# Nanobody recognition of a phage gp6-like head-tail connector protein

The target is a phage gp6-like head-tail connector protein from Comamonadaceae.

Target sequence: MTIISIEEARHHLRVEPDYPAEQVLPYLEGAESLAQRYLNRRVFATQAELDVARQSMVASLQTAAEARDDALEAARQVADCVAREMLTKQAHAIYADAVAEQRRVARGMVIEPHVRNGILLILGHLDENRETVARGISVADLPMGAIYFLRPSRVDWGI

Starting nanobody, numbered sequentially along the chain: QVQLVESGGGLVRPGGSLRLSCAASGSTFGIISMGWYRQAPGKQRELVARISSDGSTYYADSVKGRFTISRDNAKNAVYLQMNSLKPEDTAVYYCNALKIGDTLREYWGQGTQVTVSS

Predicted structure:
Amino acid sequence: MTIISIEEARHHLRVEPDYPAEQVLPYLEGAESLAQRYLNRRVFATQAELDVARQSMVASLQTAAEARDDALEAARQVADCVAREMLTKQAHAIYADAVAEQRRVARGMVIEPHVRNGILLILGHLDENRETVARGISVADLPMGAIYFLRPSRVDWGI
Amino acid sequence: QVQLVESGGGLVRPGGSLRLSCAASGSTFGIISMGWYRQAPGKQRELVARISSDGSTYYADSVKGRFTISRDNAKNAVYLQMNSLKPEDTAVYYCNALKIGDTLREYWGQGTQVTVSS
């Protein structure tokens, strides 16, 4: 479920209430994800959702560790040493990504008006620049207006 | 990058059922949502169903109650159970994934044909 409702997203884009979901939903999801990457935090609609996500962190990390260990065992079965090395590195990289995601959950926040405004500005930007999503858009490409709204809640914690 | 491979399409009589599968491979961590779109001849591609990583779902009004989208997070696969199929469901069905990694990017499969006819 999106943090911001599809109805609110339609309203921000100044489209009709029955505007096709395929014209909104992926861009709203993308805007929320980009905002969370800029903040270096997960954002939740409610305190209850944040609490549940934090309570689930240990189980999520255990699942990721098991998946890593399974991938490492599969890699050990590969005869070609170059392929074996690449699969081993991939297993560790995927686990590192899972840890980074859970760190963003640990730093999570409940949505606030300035974060909502930042997400909506990113949504408007993606809607106007749909071809850039197909080719890929990074946090560095975010409009300055959105950055001004998001920056006060940003956590500058690097890996 | 991400590769999406659809399967499960085919020819079926009205009222029948099909189950579509879409498997994501490659760099699949960071997929935030996946979905099914369809395109009938001479028509625009339209959303059929979409599922986010938390399990939240969206359905087009024309398929609500007949189609069910589901996801296997361990396999990075998404499924579309299509029941009570009608001739107007005839289309090419495309899998779609939205992924965030270094960039936010959208990925599409090649499509699988579904034909509902007597």

All structures and outcomes are computed rather than measured, with each effect drawn from a comparison of predicted interfaces.

## 1. Gly101Gln

Predicted binding after Gly101Gln is weaker than that of the template, the best design so far and at this point the starting nanobody. Gly101, in CDR3, hydrogen-bonds through its backbone to target Arg37. Glutamine keeps this bond and adds another to target Asp97, so the contacts do not explain the loss. The loop may depend on the backbone freedom peculiar to glycine, which is retained.

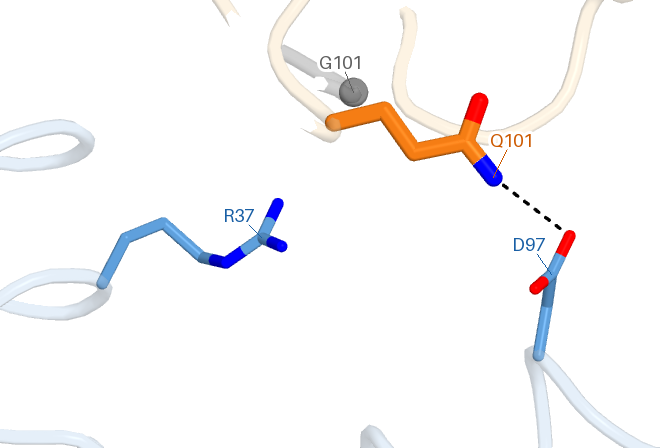
Gly101Gln beside target Arg37 and Asp97, with the old side chain in gray, the new one in orange and target residues in blue. Each close-up shows one of several predicted models, with close polar atoms joined by dashes; the discussion ignores those that don't recur across predictions.

## 2. Ser33Ala

The Ser33Ala mutant is predicted to underperform the template. In CDR1, Ser33 forms a hydrogen bond with Glu29 on a target helix, whereas alanine only grazes that residue. Removing the hydroxyl probably deprives the carboxylate of a useful donor, and serine stays.

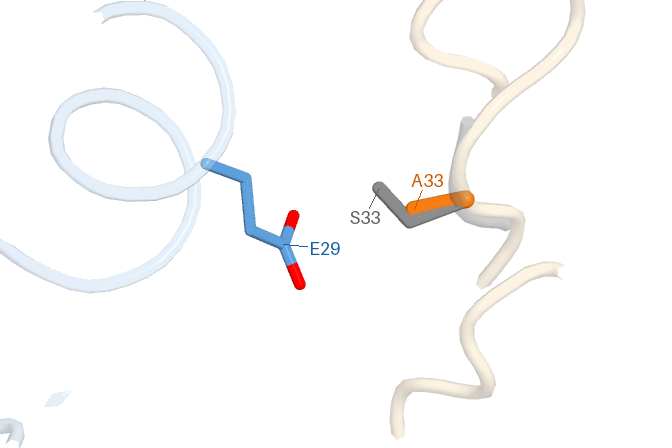
Ser33Ala next to target Glu29.

## 3. Leu104Ile

Should Leu104Ile be adopted, the target is expected to be held more weakly. Leu104 of CDR3 nestles against target Gly30, Leu34 and Ile137, and its main chain hydrogen-bonds to that of Ile137. The mutant cannot be placed reliably, so its contacts are unknown. Isoleucine is just as hydrophobic but branches nearer the backbone, which suggests that shape matters here. Leucine is kept.

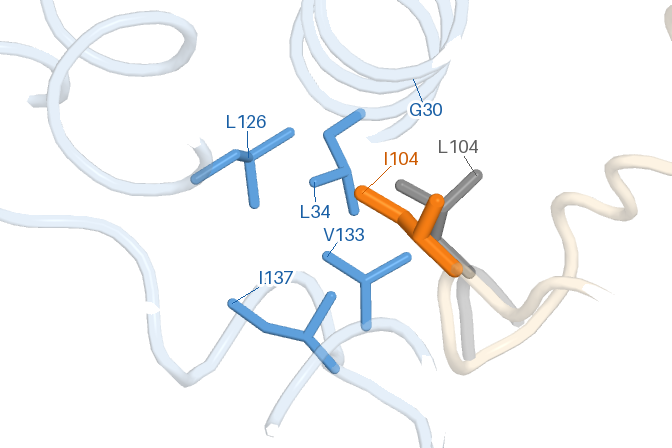
Leu104Ile laid onto the template's pose, among target Gly30, Leu34, Leu126, Val133 and Ile137.

## 4. Arg50Ser

If Arg50Ser is made, the nanobody is predicted to bind far worse. Arg50 in CDR2 lies along target Leu25 and Pro26 and forms a salt bridge with Glu29. With serine, no dependable binding arrangement emerges. A short, neutral side chain presumably replaces neither the charge pairing nor the packing, and the template keeps arginine.

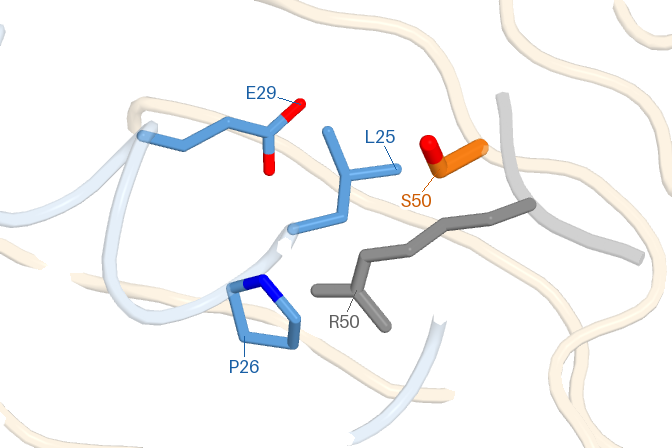
Arg50Ser with target Leu25, Pro26 and Glu29.

## 5. Tyr58Asp

Computed binding after Tyr58Asp is far weaker. The CDR2 tyrosine rests on target Leu25, while the position of the aspartate mutant on the target is uncertain. A likely cost is the exchange of a broad aromatic surface for a small charged group beside a hydrophobic residue. The substitution is dropped.

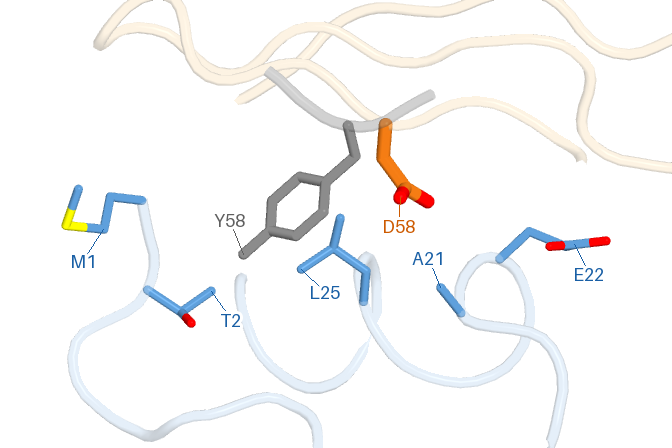
Tyr58Asp with target Met1, Thr2, Ala21, Glu22 and Leu25.

## 6. Gly101Arg

With Gly101Arg, the modelled nanobody falls short of the template. Whether the backbone bond from this CDR3 position to target Arg37 survives is unknown, because the mutant complex is poorly defined. Repulsion between the arginines could contribute, but neutral glutamine also loses ground, making the loss of glycine itself the simpler inference. The template is unchanged.

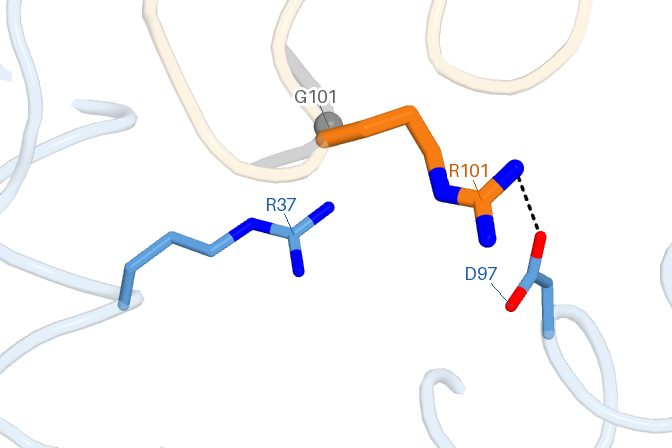
Gly101Arg near target Arg37 and Asp97.

## 7. Thr103Leu

Should Thr103Leu be adopted, the prediction is a tighter hold on the target. In CDR3, threonine and leucine both lie against the target loop formed by Gly136, Ile137 and Ser138. Since the partners are the same, the gain may come from a larger nonpolar side chain covering them more fully. This mutant becomes the template.

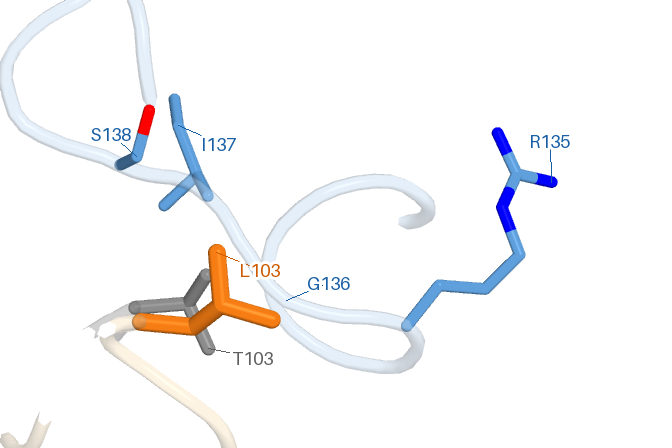
Thr103Leu alongside target Arg135, Gly136, Ile137 and Ser138.

## 8. Tyr58Asp with Leu103

If Tyr58Asp is made in the new template, the nanobody is again expected to bind far worse. The ring that covers target Leu25 is gone, and the mutant once more lacks a reliable placement. The improvement in CDR3 evidently does not offset this loss in CDR2, so tyrosine remains.

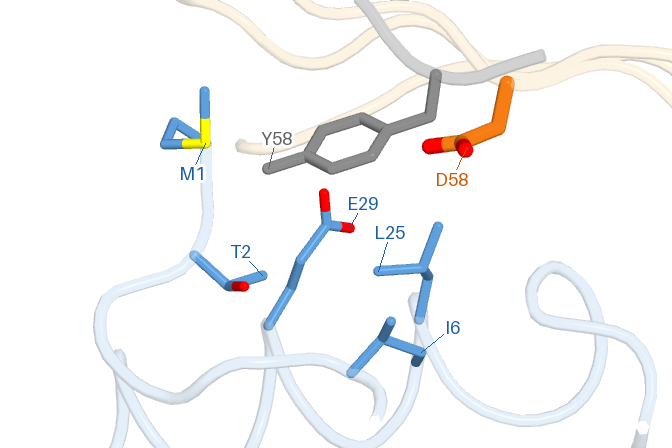
Tyr58Asp with target Met1, Thr2, Ile6, Leu25 and Glu29.

## 9. Tyr58Arg

Modelled binding after Tyr58Arg is far weaker. Arginine offers length and a positive charge in place of the aromatic contact with target Leu25, but yields no trustworthy complex and is set aside. As both charges fare badly, the position probably needs the ring, or at least an uncharged packing surface.

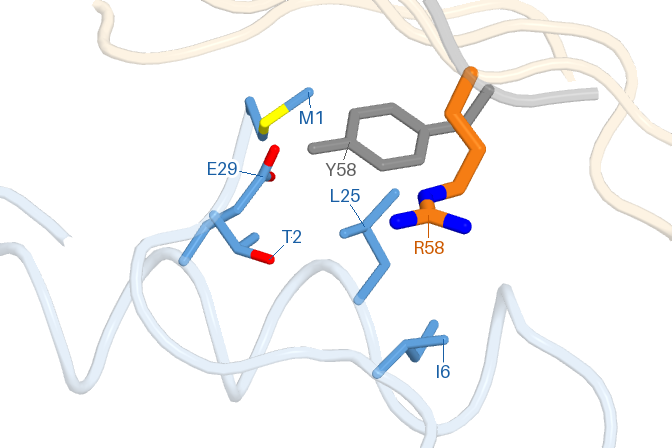
Tyr58Arg amid target Met1, Thr2, Ile6, Leu25 and Glu29.

## 10. Ser56Tyr

The Ser56Tyr mutant outperforms the template in the prediction. Ser56 of CDR2 touches target Met1 and hydrogen-bonds to its backbone. Tyrosine gives up the bond but maintains the contact. Aromatic rings associate well with methionine, and better packing plausibly outweighs the lost polar interaction. Tyr56 joins Leu103 in the template.

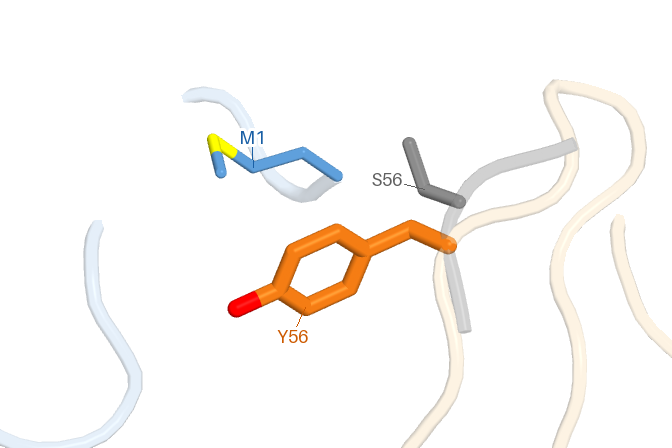
Ser56Tyr beside target Met1.

## 11. Gly101Ser

Should Gly101Ser be adopted, the target is predicted to be held far more weakly. Serine preserves the backbone hydrogen bond to target Arg37, leaving no explanation in the contacts. That so small a residue is unfavorable, as glutamine and arginine are, supports the idea of a CDR3 conformation best suited to glycine. Gly101 stays.

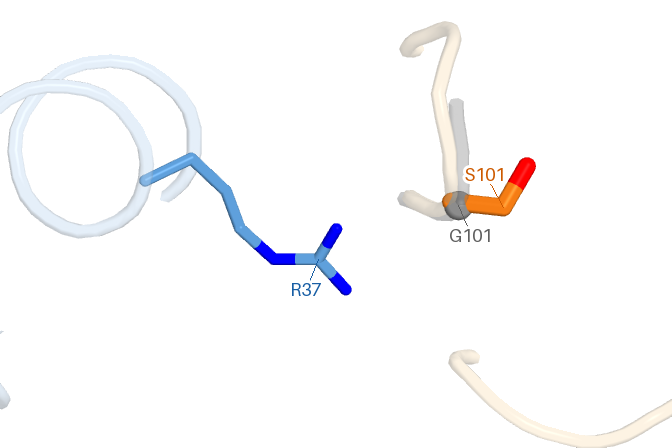
Gly101Ser next to target Arg37.

## 12. Glu106Met

If Glu106Met is made, the nanobody is expected to bind better. Glu106 in CDR3 leans on target Val133, and their main chains share a hydrogen bond. Methionine preserves both interactions and also reaches target Pro26. Its flexible, nonpolar side chain seems a better match for valine and proline than a carboxylate, and the substitution is carried forward.

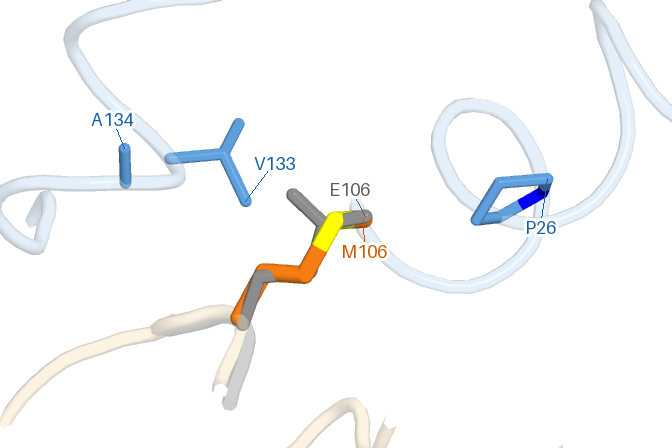
Glu106Met with target Pro26, Val133 and Ala134.

## 13. Ser33Tyr

Predicted binding after Ser33Tyr is far weaker. Tyrosine presses against target Pro26 and Glu29 but lacks serine's hydrogen bond to the latter. Elsewhere, nanobody Ile32 loses contact with Glu29, and nanobody Leu98 parts from both Pro26 and Glu29. The bulky ring appears to wedge its neighbors off the helix, and it is not adopted.

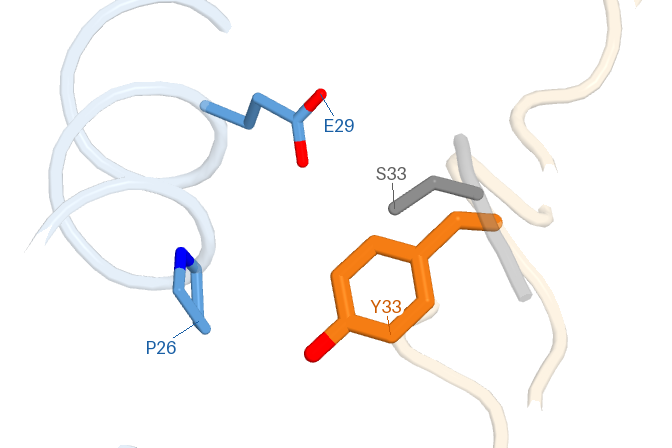
Ser33Tyr beside target Pro26 and Glu29.

## 14. Leu98Val

With Leu98Val, the modelled nanobody falls far below the template. Leu98 of CDR3 contacts target Pro26 and Glu29, whereas valine has no persistent partner on the target. The shorter side chain probably cannot span the gap to the helix, so leucine is retained.

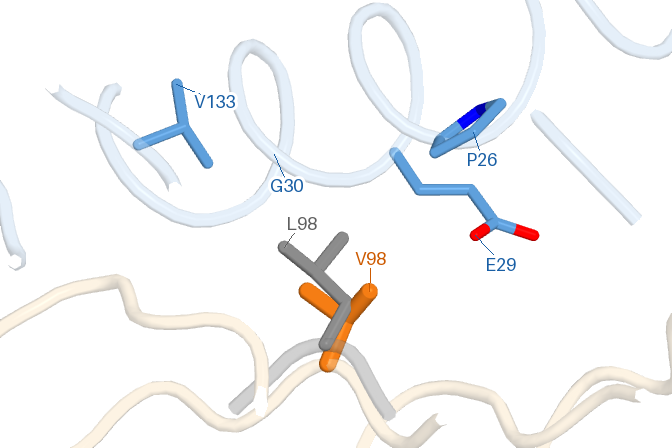
Leu98Val with target Pro26, Glu29, Gly30 and Val133.

## 15. Ser33Met

Should Ser33Met be adopted, a far weaker hold on the target is predicted. Methionine touches target Glu29 without hydrogen-bonding to it. The nanobody also loses the contacts of Ile32 with target Glu29 and of Leu98 with target Pro26, along with the bond from its Asp54 to the backbone of target Met1. Taken with alanine and tyrosine, this suggests that the site needs both small size and a hydrogen-bond donor. Serine is kept.

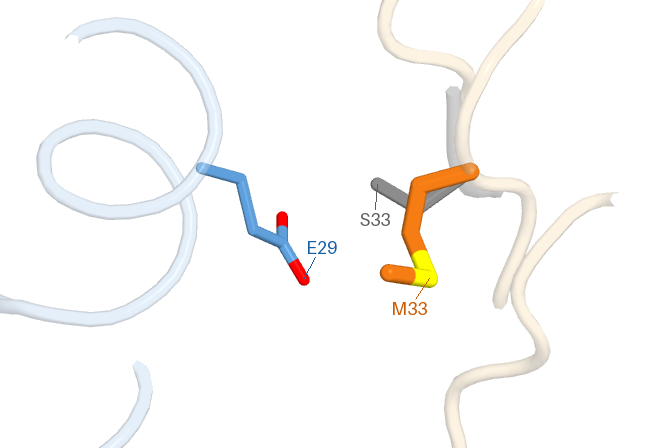
Ser33Met next to target Glu29.

## The resulting design

The best design combines Ser56Tyr, Thr103Leu and Glu106Met. It is predicted to bind far better than the starting nanobody, and its interface is modelled with confidence.

Final sequence: QVQLVESGGGLVRPGGSLRLSCAASGSTFGIISMGWYRQAPGKQRELVARISSDGYTYYADSVKGRFTISRDNAKNAVYLQMNSLKPEDTAVYYCNALKIGDLLRMYWGQGTQVTVSS

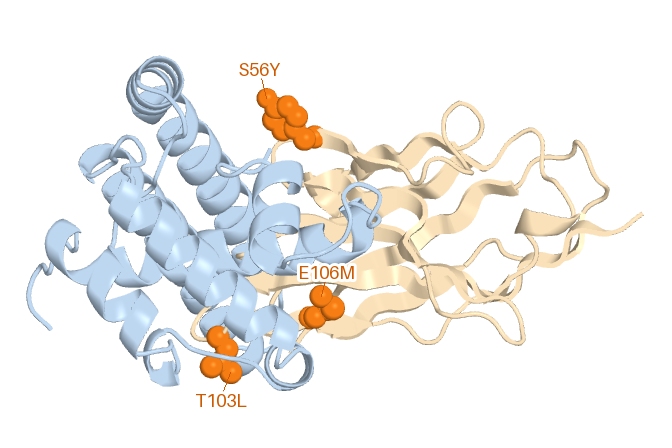
The whole final complex, with the target in pale blue, the nanobody in pale orange and the side chains changed by Ser56Tyr, Thr103Leu and Glu106Met as orange spheres.

## What the target asks of a binder

The predictions favor a close fit around target Leu25, Pro26 and Glu29. On the nanobody, this means a small hydrogen-bond donor at Ser33, a long cation at Arg50, an aromatic ring at Tyr58 and the full reach of Leu98. In CDR3, they also favor glycine at 101 and leucine at 104, which bridges a target helix and the loop bearing Ile137.

The predicted gains come from more hydrophobic side chains at positions already touching the target: Tyr56 against Met1, Leu103 against the loop from Gly136 to Ser138, and Met106 against Pro26 and Val133. Hydrophobicity does not help everywhere, however. The predictions argue against enlarging nanobody residue 33 or removing its hydroxyl, shortening 50 or 98, placing a charge at 58, adding a side chain at 101, and moving the branch point at 104.